# Reshaping a minibinder for an MPN domain-containing protein

Our target is an MPN domain-containing protein from Chloroflexota.

Here is its sequence: MTLILPAKAVAAIVAHAEATYPDECVGLLVGTLNGEQKTVLQVVTLENRWSGQVQLAPTDDPTSRRDRFYLDPRDYLRAERAARAAGYEIIGCYHSHPDADPIPSERDRIGAQAIGGSGFSFVIQAIRNGVAAELTSWLLVNEGVRFIAEDVQIAPVE

And here is our starting minibinder: VFRRLTFTAHFTGAGRRVRVVFERTKDGVLRMRDAIRRFLDAVDDVLAENRSLKNASYDVEYEF

Computed backbone of the complex, before any changes:
């Protein structure tokens, strides 16, 4: 399975992630699925609504958004309805890793498991000192047990 | 992770709605994408059977 990101979509993810630094940003990827190829056509920016819904470690600041995000079901429902009306689907989500590698954490795995669905892209945009760095994509496999890296093809601007 | 997700769609006309509740079982994780897809499919079924109706609004409630 391959994720195709137009350069315009990458720019939107980067802009959102940089504007949200030092907090994690979150958003949705809307587009089409054709065979094993997913094409992003729209980037839906969301508010990171994390407010301590789950404490994953006793020493965590439960309200910090620097290393966690929350995908609100209201936001997802609104985006899903809009995608269906346009003839598209939600094919993935993205979040940023401020001052960290773009590698999924255990928090990311638990959150992704609660989102669910095979073939759904989990994109991570690293931000270092407020500036966009590497972008990666992941698939949650074995019924939520682990992530595997997904191939990303950035399509040039025409 | 969610324990419960409740979705309600309101249609034109008094008292018409679709309400679906999804609850976590002991053995599973409540999957938000699947729940929302099933809810919207149910809404679409109502609209297909009742062409004069339109979805006017929706409500979402959730528990952790």
């Amino acid at each position: 399975m391959t994720l195709i990101l137009p350069a315009k979509a990458v720019a939107a993810i980067v802009a959102h992630a940089e504007a949200t630094y030092p907090d994690e940003c979150v958003g949705l990827l809307v587009g089409t699925l054709n065979g094993e190829q997913k094409t992003v056509l729209q980037v839906v920016t969301l508010e990171n609504r994390w407010s301590g819904q789950v404490q994953l470690a006793p020493t965590d600041d439960p309200t910090s958004r620097r290393d966690r995000f929350y995908l609100d079901p209201r936001d997802y429902l609104r985006a899903e309805r809009a995608a269906r009306a346009a003839g598209y689907e939600i094919i993935g989500c993205y979040h940023s890793h401020p001052d960290a590698d773009p590698i999924p954490s255990e928090r990311d795995r638990i959150g992704a498991q609660a989102i669910g669905g095979s073939g759904f892209s989990f994109v991570i945009q690293a931000i270092r000192n407020g500036v966009a760095a590497e972008l990666t994509s992941w698939l949650l496999v074995n019924e939520g047990v682990r992530f595997i890296a997904e191939d990303v093809q950035i399509a040039p601007v025409e | 992770v969610f324990r419960r997700l409740t979705f309600t769609a309101h249609f034109t006309g008094a008292g018409r709605r679709v309400r679906v509740v999804f609850e976590r079982t002991k053995d599973g994780v409540l999957r938000m994408r699947d729940a929302i897809r099933r809810f919207l499919d149910a809404v679409d079924d109502v609209l297909a059977e009742n062409r004069s109706l339109k979805n006017a609004s929706y409500d979402v409630e959730y528990e952790f």

The structures and binding effects that follow are all computed, and would take experiments to confirm.

## Trial 1: I36T

We begin in the binder's helix with I36T, where isoleucine rests against the target's Y76, L77 and E80. If we apply this swap, predicted binding goes up, so it enters our baseline, the best design so far. Threonine keeps the same neighbors, and binder R33 gains a salt bridge to target E89. A smaller, partly polar side chain may suit a spot bordered by charged E80.

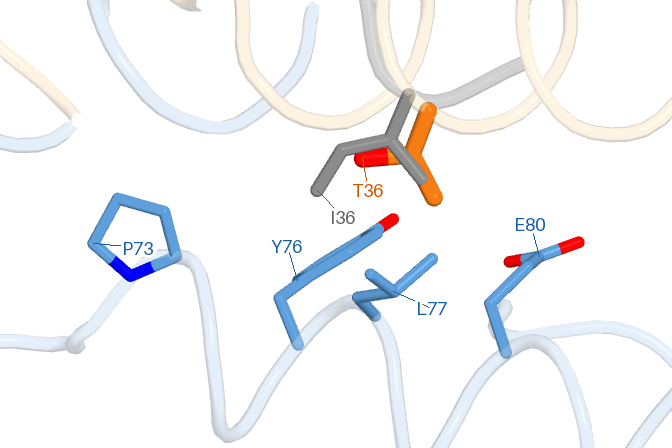
I36T, with the old side chain gray, the new one orange, and target P73, Y76, L77 and E80 blue. The close-ups each come from a single predicted structure, whose polar contacts are dashed; the text goes by what most predictions agree on, which may be fewer bonds.

## Trial 2: D41F+D44T

Further along the helix, D41F+D44T replaces two aspartates that form salt bridges with target R84. When introduced, the pair severely impairs predicted binding, and we keep the baseline. The variant has no reliable placement on the target, plausibly because R84 has lost both negative partners.

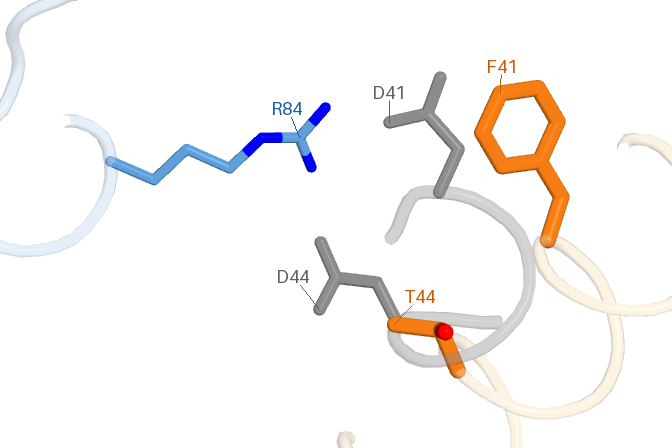
D41F+D44T near target R84, laid onto the earlier design's pose.

## Trial 3: N55P+Y62I

Now take N55P+Y62I. The binder's loop residue N55 has no steady target contact, while Y62, on its third strand, touches target Y70 and P73 and hydrogen-bonds to R74. The thing to know about this pair is that it strengthens the modelled interaction, so both swaps carry forward. I62 lies against target P73 and R74 without that hydrogen bond. Isoleucine may suit the strand, or proline may stiffen the loop; we cannot separate the two.

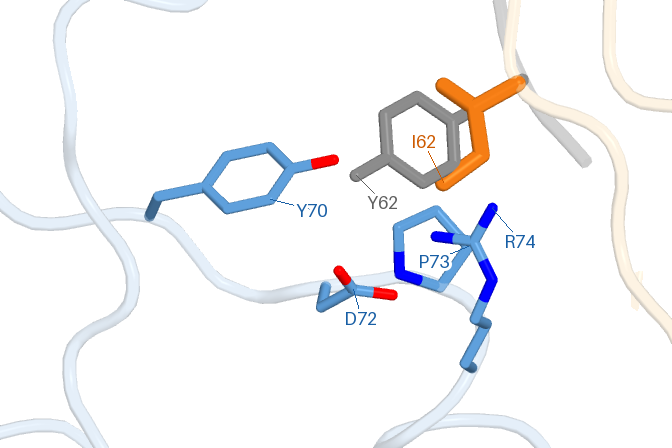
Y62I beside target Y70, D72, P73 and R74.

## Trial 4: L5V+D41E

L5V+D41E shortens a first-strand leucine touching target P73 and lengthens an acid paired with target R84. Computationally, this binder compares very unfavorably with the baseline. V5 still reaches P73, but E41 only grazes R84. The salt bridge may need the geometry as well as the charge, although either swap could be responsible.

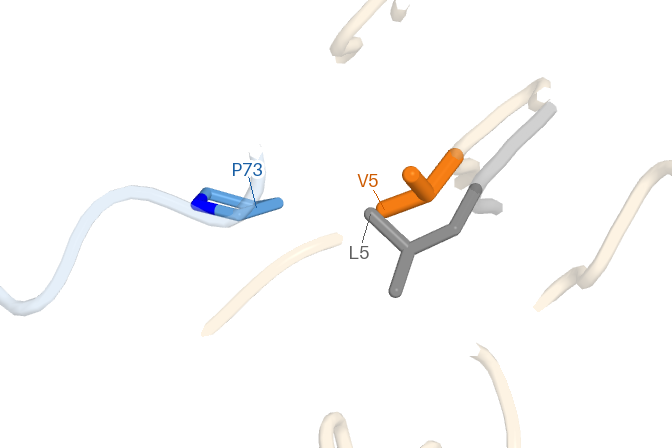
L5V beside target P73.

## Trial 5: M32W+I62Y

In M32W+I62Y, we enlarge a helix methionine nestled among target L71, P73, Y76 and I115, and restore tyrosine where isoleucine meets target P73 and R74. The predicted verdict: unfavorable. W32 adds packing against target A114, and Y62 hydrogen-bonds to target D72 and R74, yet binder F2, L5 and R31 lose contacts. Perhaps the larger rings displace their neighbors.

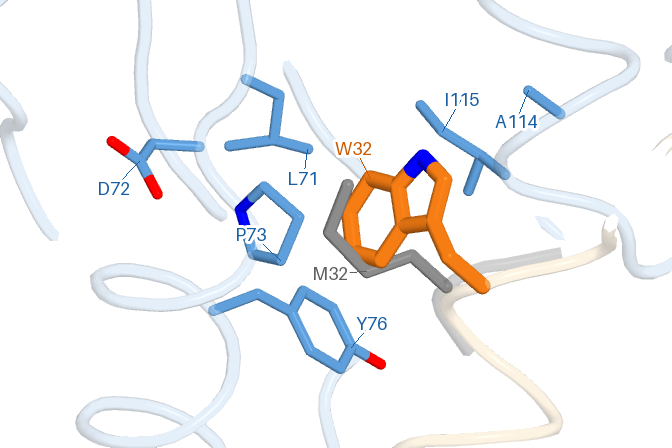
M32W among target L71, P73, Y76, A114 and I115.

## Trial 6: L30H

L30H changes a binder loop residue that just brushes target Q113 and A114. If we make this swap, binding is expected to go down. Histidine brushes only A114, and binder F2 loses its contact with that residue. Such small changes don't clearly explain the result.

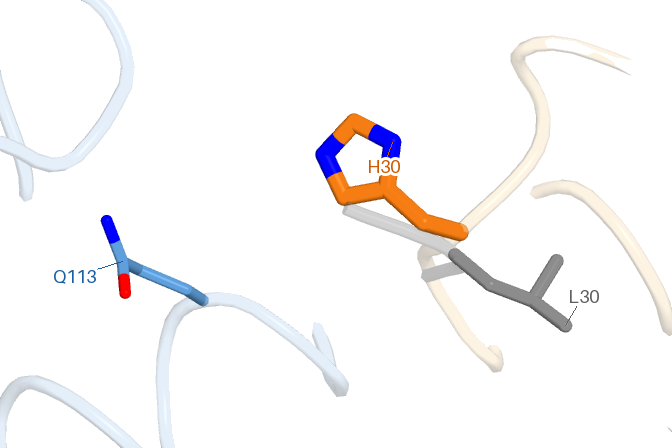
L30H near target Q113.

## Trial 7: R37Y+F39L

Back in the helix, we try R37Y+F39L. Binder R37 makes a backbone hydrogen bond to target R84, and F39 leans on target L77. Introduced together, these swaps greatly impair computed binding. No dependable bound arrangement emerges, so we can only guess that leucine fills less of the ring's space, or that tyrosine fits poorly.

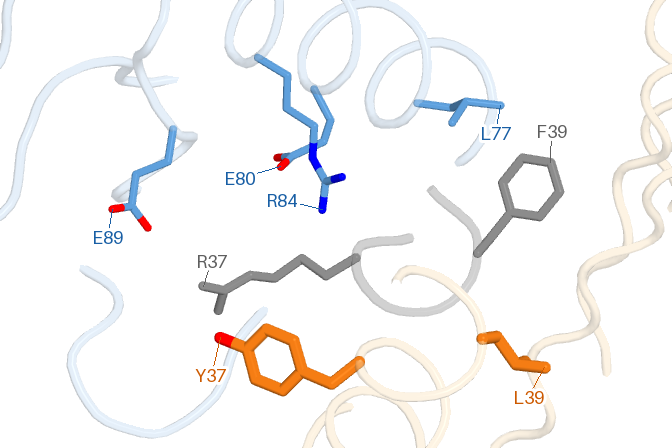
R37Y+F39L overlaid on the earlier pose, with target L77, E80, R84 and E89.

## Trial 8: L30I

L30I revisits the loop leucine at the fringe of target Q113 and A114. The thing to know here is that the predicted interaction stays about the same, so the baseline keeps leucine. Isoleucine makes the same glancing contacts. Set beside histidine, it suggests that this position prefers an aliphatic side chain.

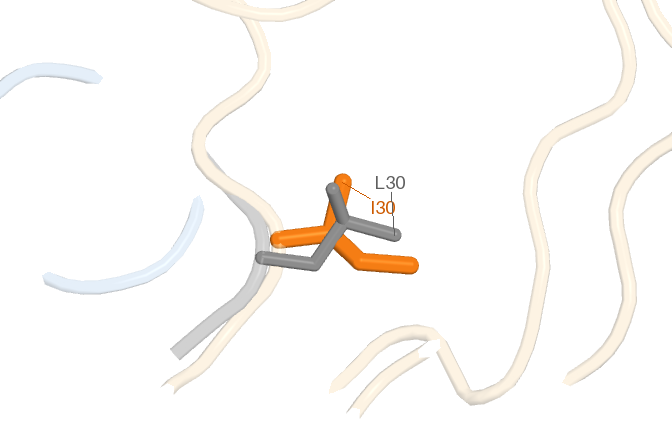
L30I, with no target residue close enough to be drawn.

## Trial 9: L5E+R37A

L5E+R37A puts an acid where leucine touches target P73, and trims the arginine whose backbone bonds to target R84. In the computation, this binder fares far worse than the baseline. Its position on the target is uncertain. A charge against nonpolar proline could be costly, but so could losing the arginine.

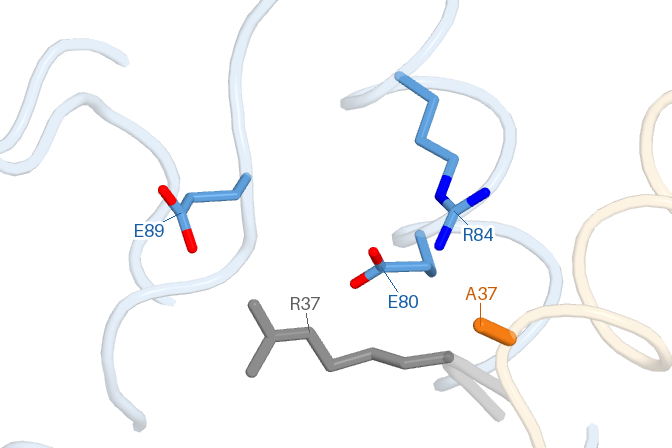
R37A laid onto the earlier pose, near target E80, R84 and E89.

## Trial 10: V60W

Next comes V60W, on the third strand, where valine sits against target R74 and hydrogen-bonds to it through the backbone. The prediction for this swap: strongly unfavorable. Tryptophan reaches target R74 and L77, but the hydrogen bond disappears, and binder T36 and Y58 lose target E80 and L77, respectively. The big ring probably pries the strand away.

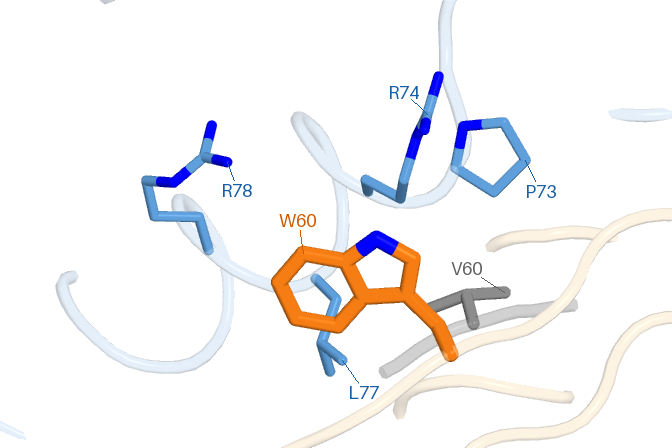
V60W beside target P73, R74, L77 and R78.

## Trial 11: V29Q+L40E

V29Q+L40E alters a loop valine touching target Q113 and a helix leucine surrounded by target L77, E80, R81 and R84. If both swaps are applied, predicted binding drops sharply. Q29 keeps its partner, while E40 keeps all but E80. Nearby arginines might seem to invite an acid, but their long stems may prefer nonpolar company, and E80 may repel it. We cannot rule out a cost from V29Q.

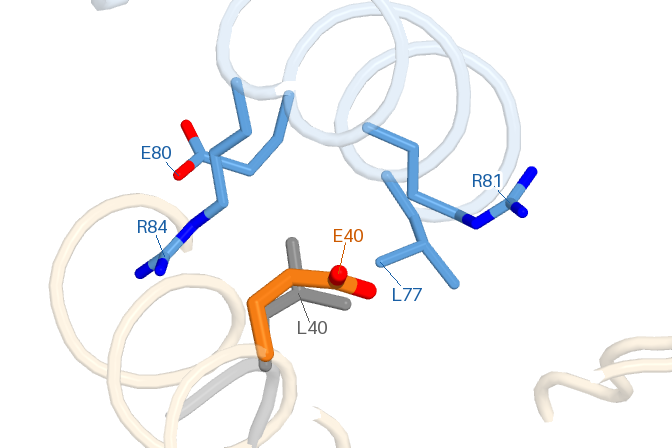
L40E among target L77, E80, R81 and R84.

## Trial 12: F39V+V60A

With F39V+V60A, we shrink the phenylalanine on target L77 and the valine on target R74. When introduced into this binder, the pair impairs modelled binding heavily. V39 hardly reaches L77, and A60 still touches R74 but loses the backbone hydrogen bond. Either smaller side chain may leave the interface underfilled.

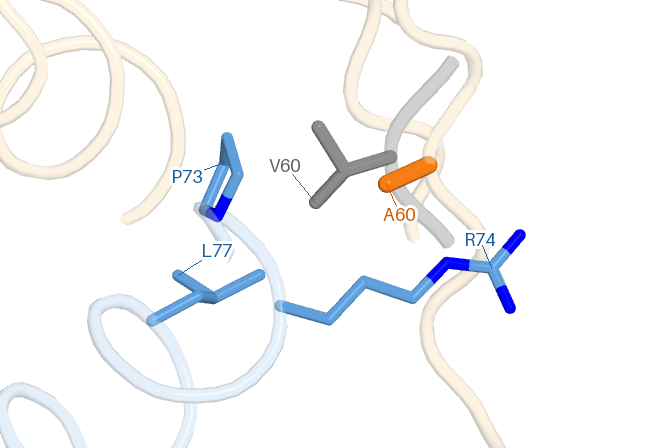
V60A beside target P73, R74 and L77.

## Trial 13: T36Y+Y58Q

Consider T36Y+Y58Q. Binder T36 meets target Y76, L77 and E80, while Y58, on the third strand, covers target L77 and R81. The thing to know is that this pair greatly weakens the predicted interaction. We get no trustworthy picture of the complex. Crowding at position 36 and the missing ring at 58 are both plausible causes.

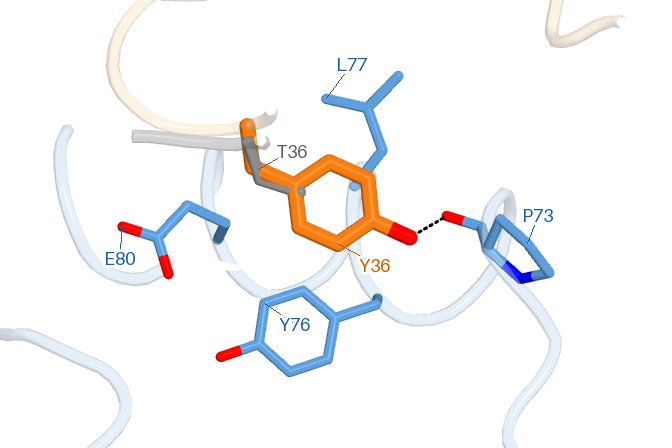
T36Y superimposed on the earlier pose, with target P73, Y76, L77 and E80.

## Trial 14: L5H+R31W

L5H+R31W replaces the leucine on target P73 and a loop arginine against target G117. Computationally, the variant binds much less favorably than the baseline. H5 retains P73 and W31 lies on target A114 and G116, but binder V29 leaves target Q113, and binder R33 loses its salt bridge to target E89. Tryptophan may distort the loop, or histidine may be too polar for its spot.

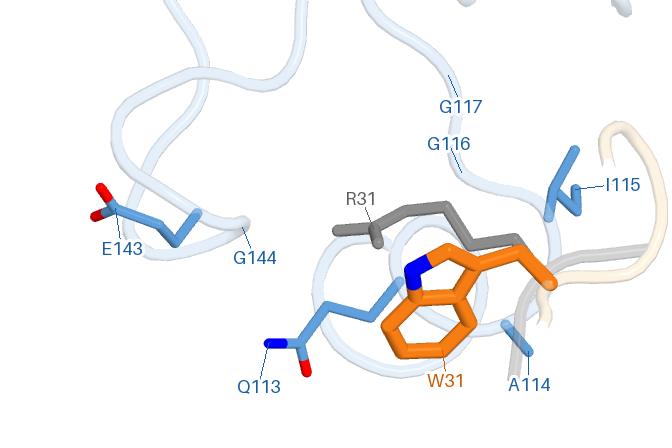
R31W near target Q113 through G117 and E143.

## Trial 15: T36W

T36W, on its own, puts tryptophan where threonine meets target Y76, L77 and E80. The computed verdict: highly unfavorable. The binder cannot be placed with confidence. The likely reason is that the helices of binder and target sit too close here to admit a large ring.

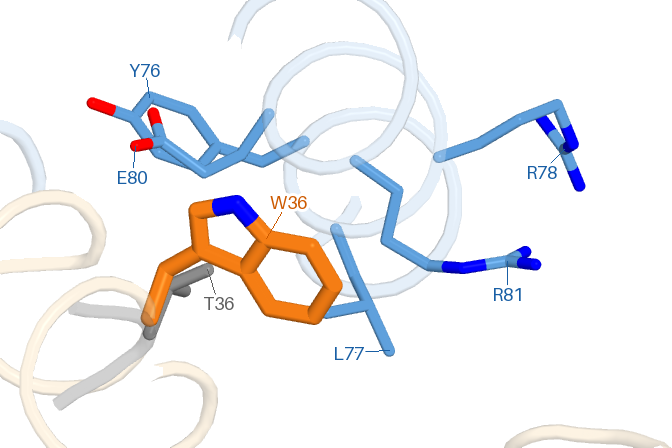
T36W laid onto the earlier pose, with target Y76, L77, R78, E80 and R81.

## Trial 16: R37Q+F39I

R37Q+F39I returns to the arginine backbone-bonded to target R84 and the phenylalanine on target L77. If we apply it, expected binding falls steeply, and no convincing complex appears. Both positions look sensitive, but neither has been changed alone, so the cause stays open.

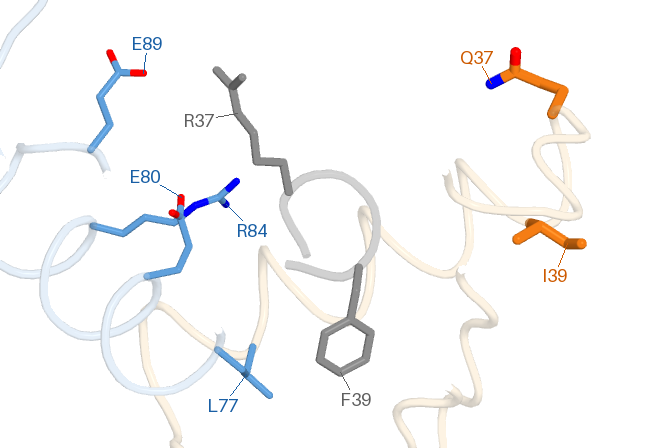
R37Q+F39I overlaid on the earlier pose, near target L77, E80, R84 and E89.

## Trial 17: L40Q+D41V

L40Q+D41V swaps the leucine among target L77, E80, R81 and R84, together with an aspartate paired with R84. When introduced, it impairs predicted binding. Q40 touches only R84, and V41 has no steady partner. Lost nonpolar packing and the lost salt bridge may both contribute.

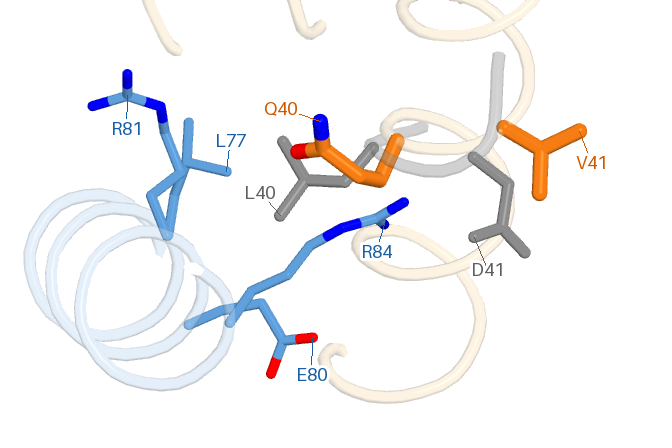
L40Q+D41V beside target L77, E80, R81 and R84.

## Trial 18: M32V+F64V

Now M32V+F64V. Binder M32 contacts target L71, P73, Y76 and I115, while F64, at the binder's tail, touches target Q53, V54 and Y70. The thing to know about these swaps is that together they strengthen the predicted interaction, and both join the baseline.

V32 keeps target P73 and Y76, plus the backbone hydrogen bonds to target A114 and I115. V64 keeps only target V54, and binder V60 gains target L77. Smaller side chains may let the binder settle more comfortably, though neither swap can take the credit alone.

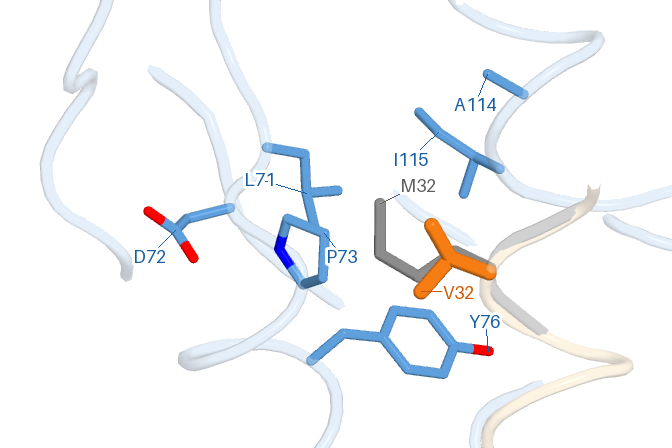
M32V among target L71, P73, Y76, A114 and I115.

## Trial 19: F7N+R33A

F7N+R33A changes a first-strand phenylalanine on target L77 and a helix arginine lying against target Y76, G116 and F120. Computationally, this binder compares very poorly with the baseline, which we retain. N7 scarcely reaches L77. A33 keeps Y76 and its backbone bond to target I115, but gives up G116 and F120. Lost packing at either site could explain the drop.

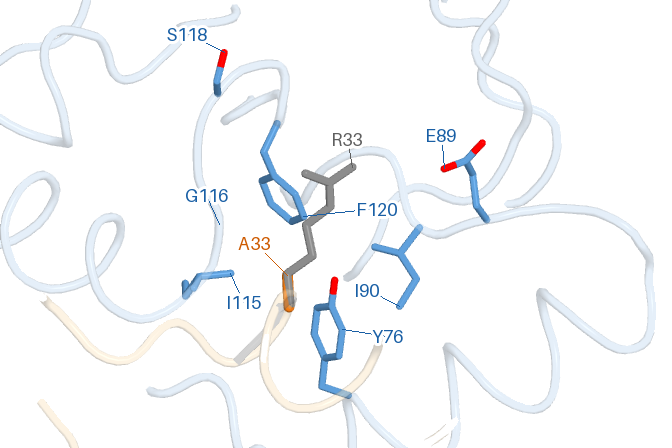
R33A near target Y76, E89, I115, G116 and F120.

## What this target wants

Our best design carries M32V+T36+N55P+Y62I+F64V, with T36 coming from the I36T swap, and is predicted to bind far better than the starting one.

Here is its sequence: VFRRLTFTAHFTGAGRRVRVVFERTKDGVLRVRDATRRFLDAVDDVLAENRSLKPASYDVEIEV

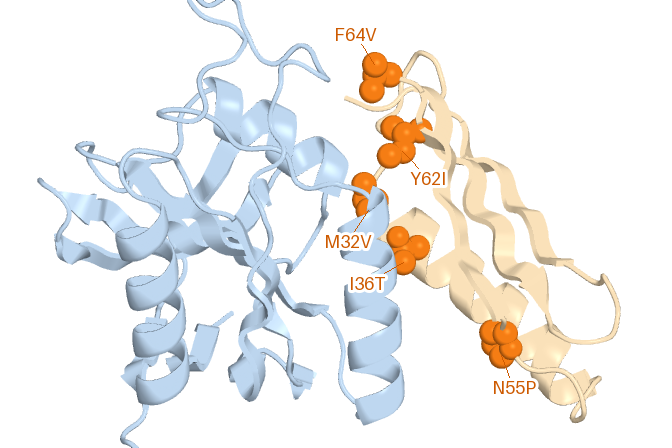
The whole final complex, with the target pale blue, the binder pale orange, and side chains that differ from the start as orange spheres.

So what should you take away? The predictions favor nonpolar cover over the target's P73, Y76 and L77, supplied by binder L5, F7, V32, F39, L40, Y58 and I62. Around that patch, they favor aspartates at binder positions 41 and 44 facing target R84, and keeping the arginines at 31, 33 and 37. Much of this rests on paired swaps, so individual assignments are tentative.

They also favor preserving the backbone hydrogen bonds from binder V32 and R33 to the target's A114 and I115 stretch, from binder R37 to target R84, and from binder V60 to target R74.

The clearest predicted preferences concern size: threonine over isoleucine or tryptophan at binder position 36, and valine over tryptophan at 60. Compact, branched residues also appear at 32, 62 and 64 in the favored designs, even at the price of some contacts. To follow the predictions, avoid large rings at 36 and 60, polar or charged replacements in the nonpolar patch, and swaps that break the salt bridges to target R84.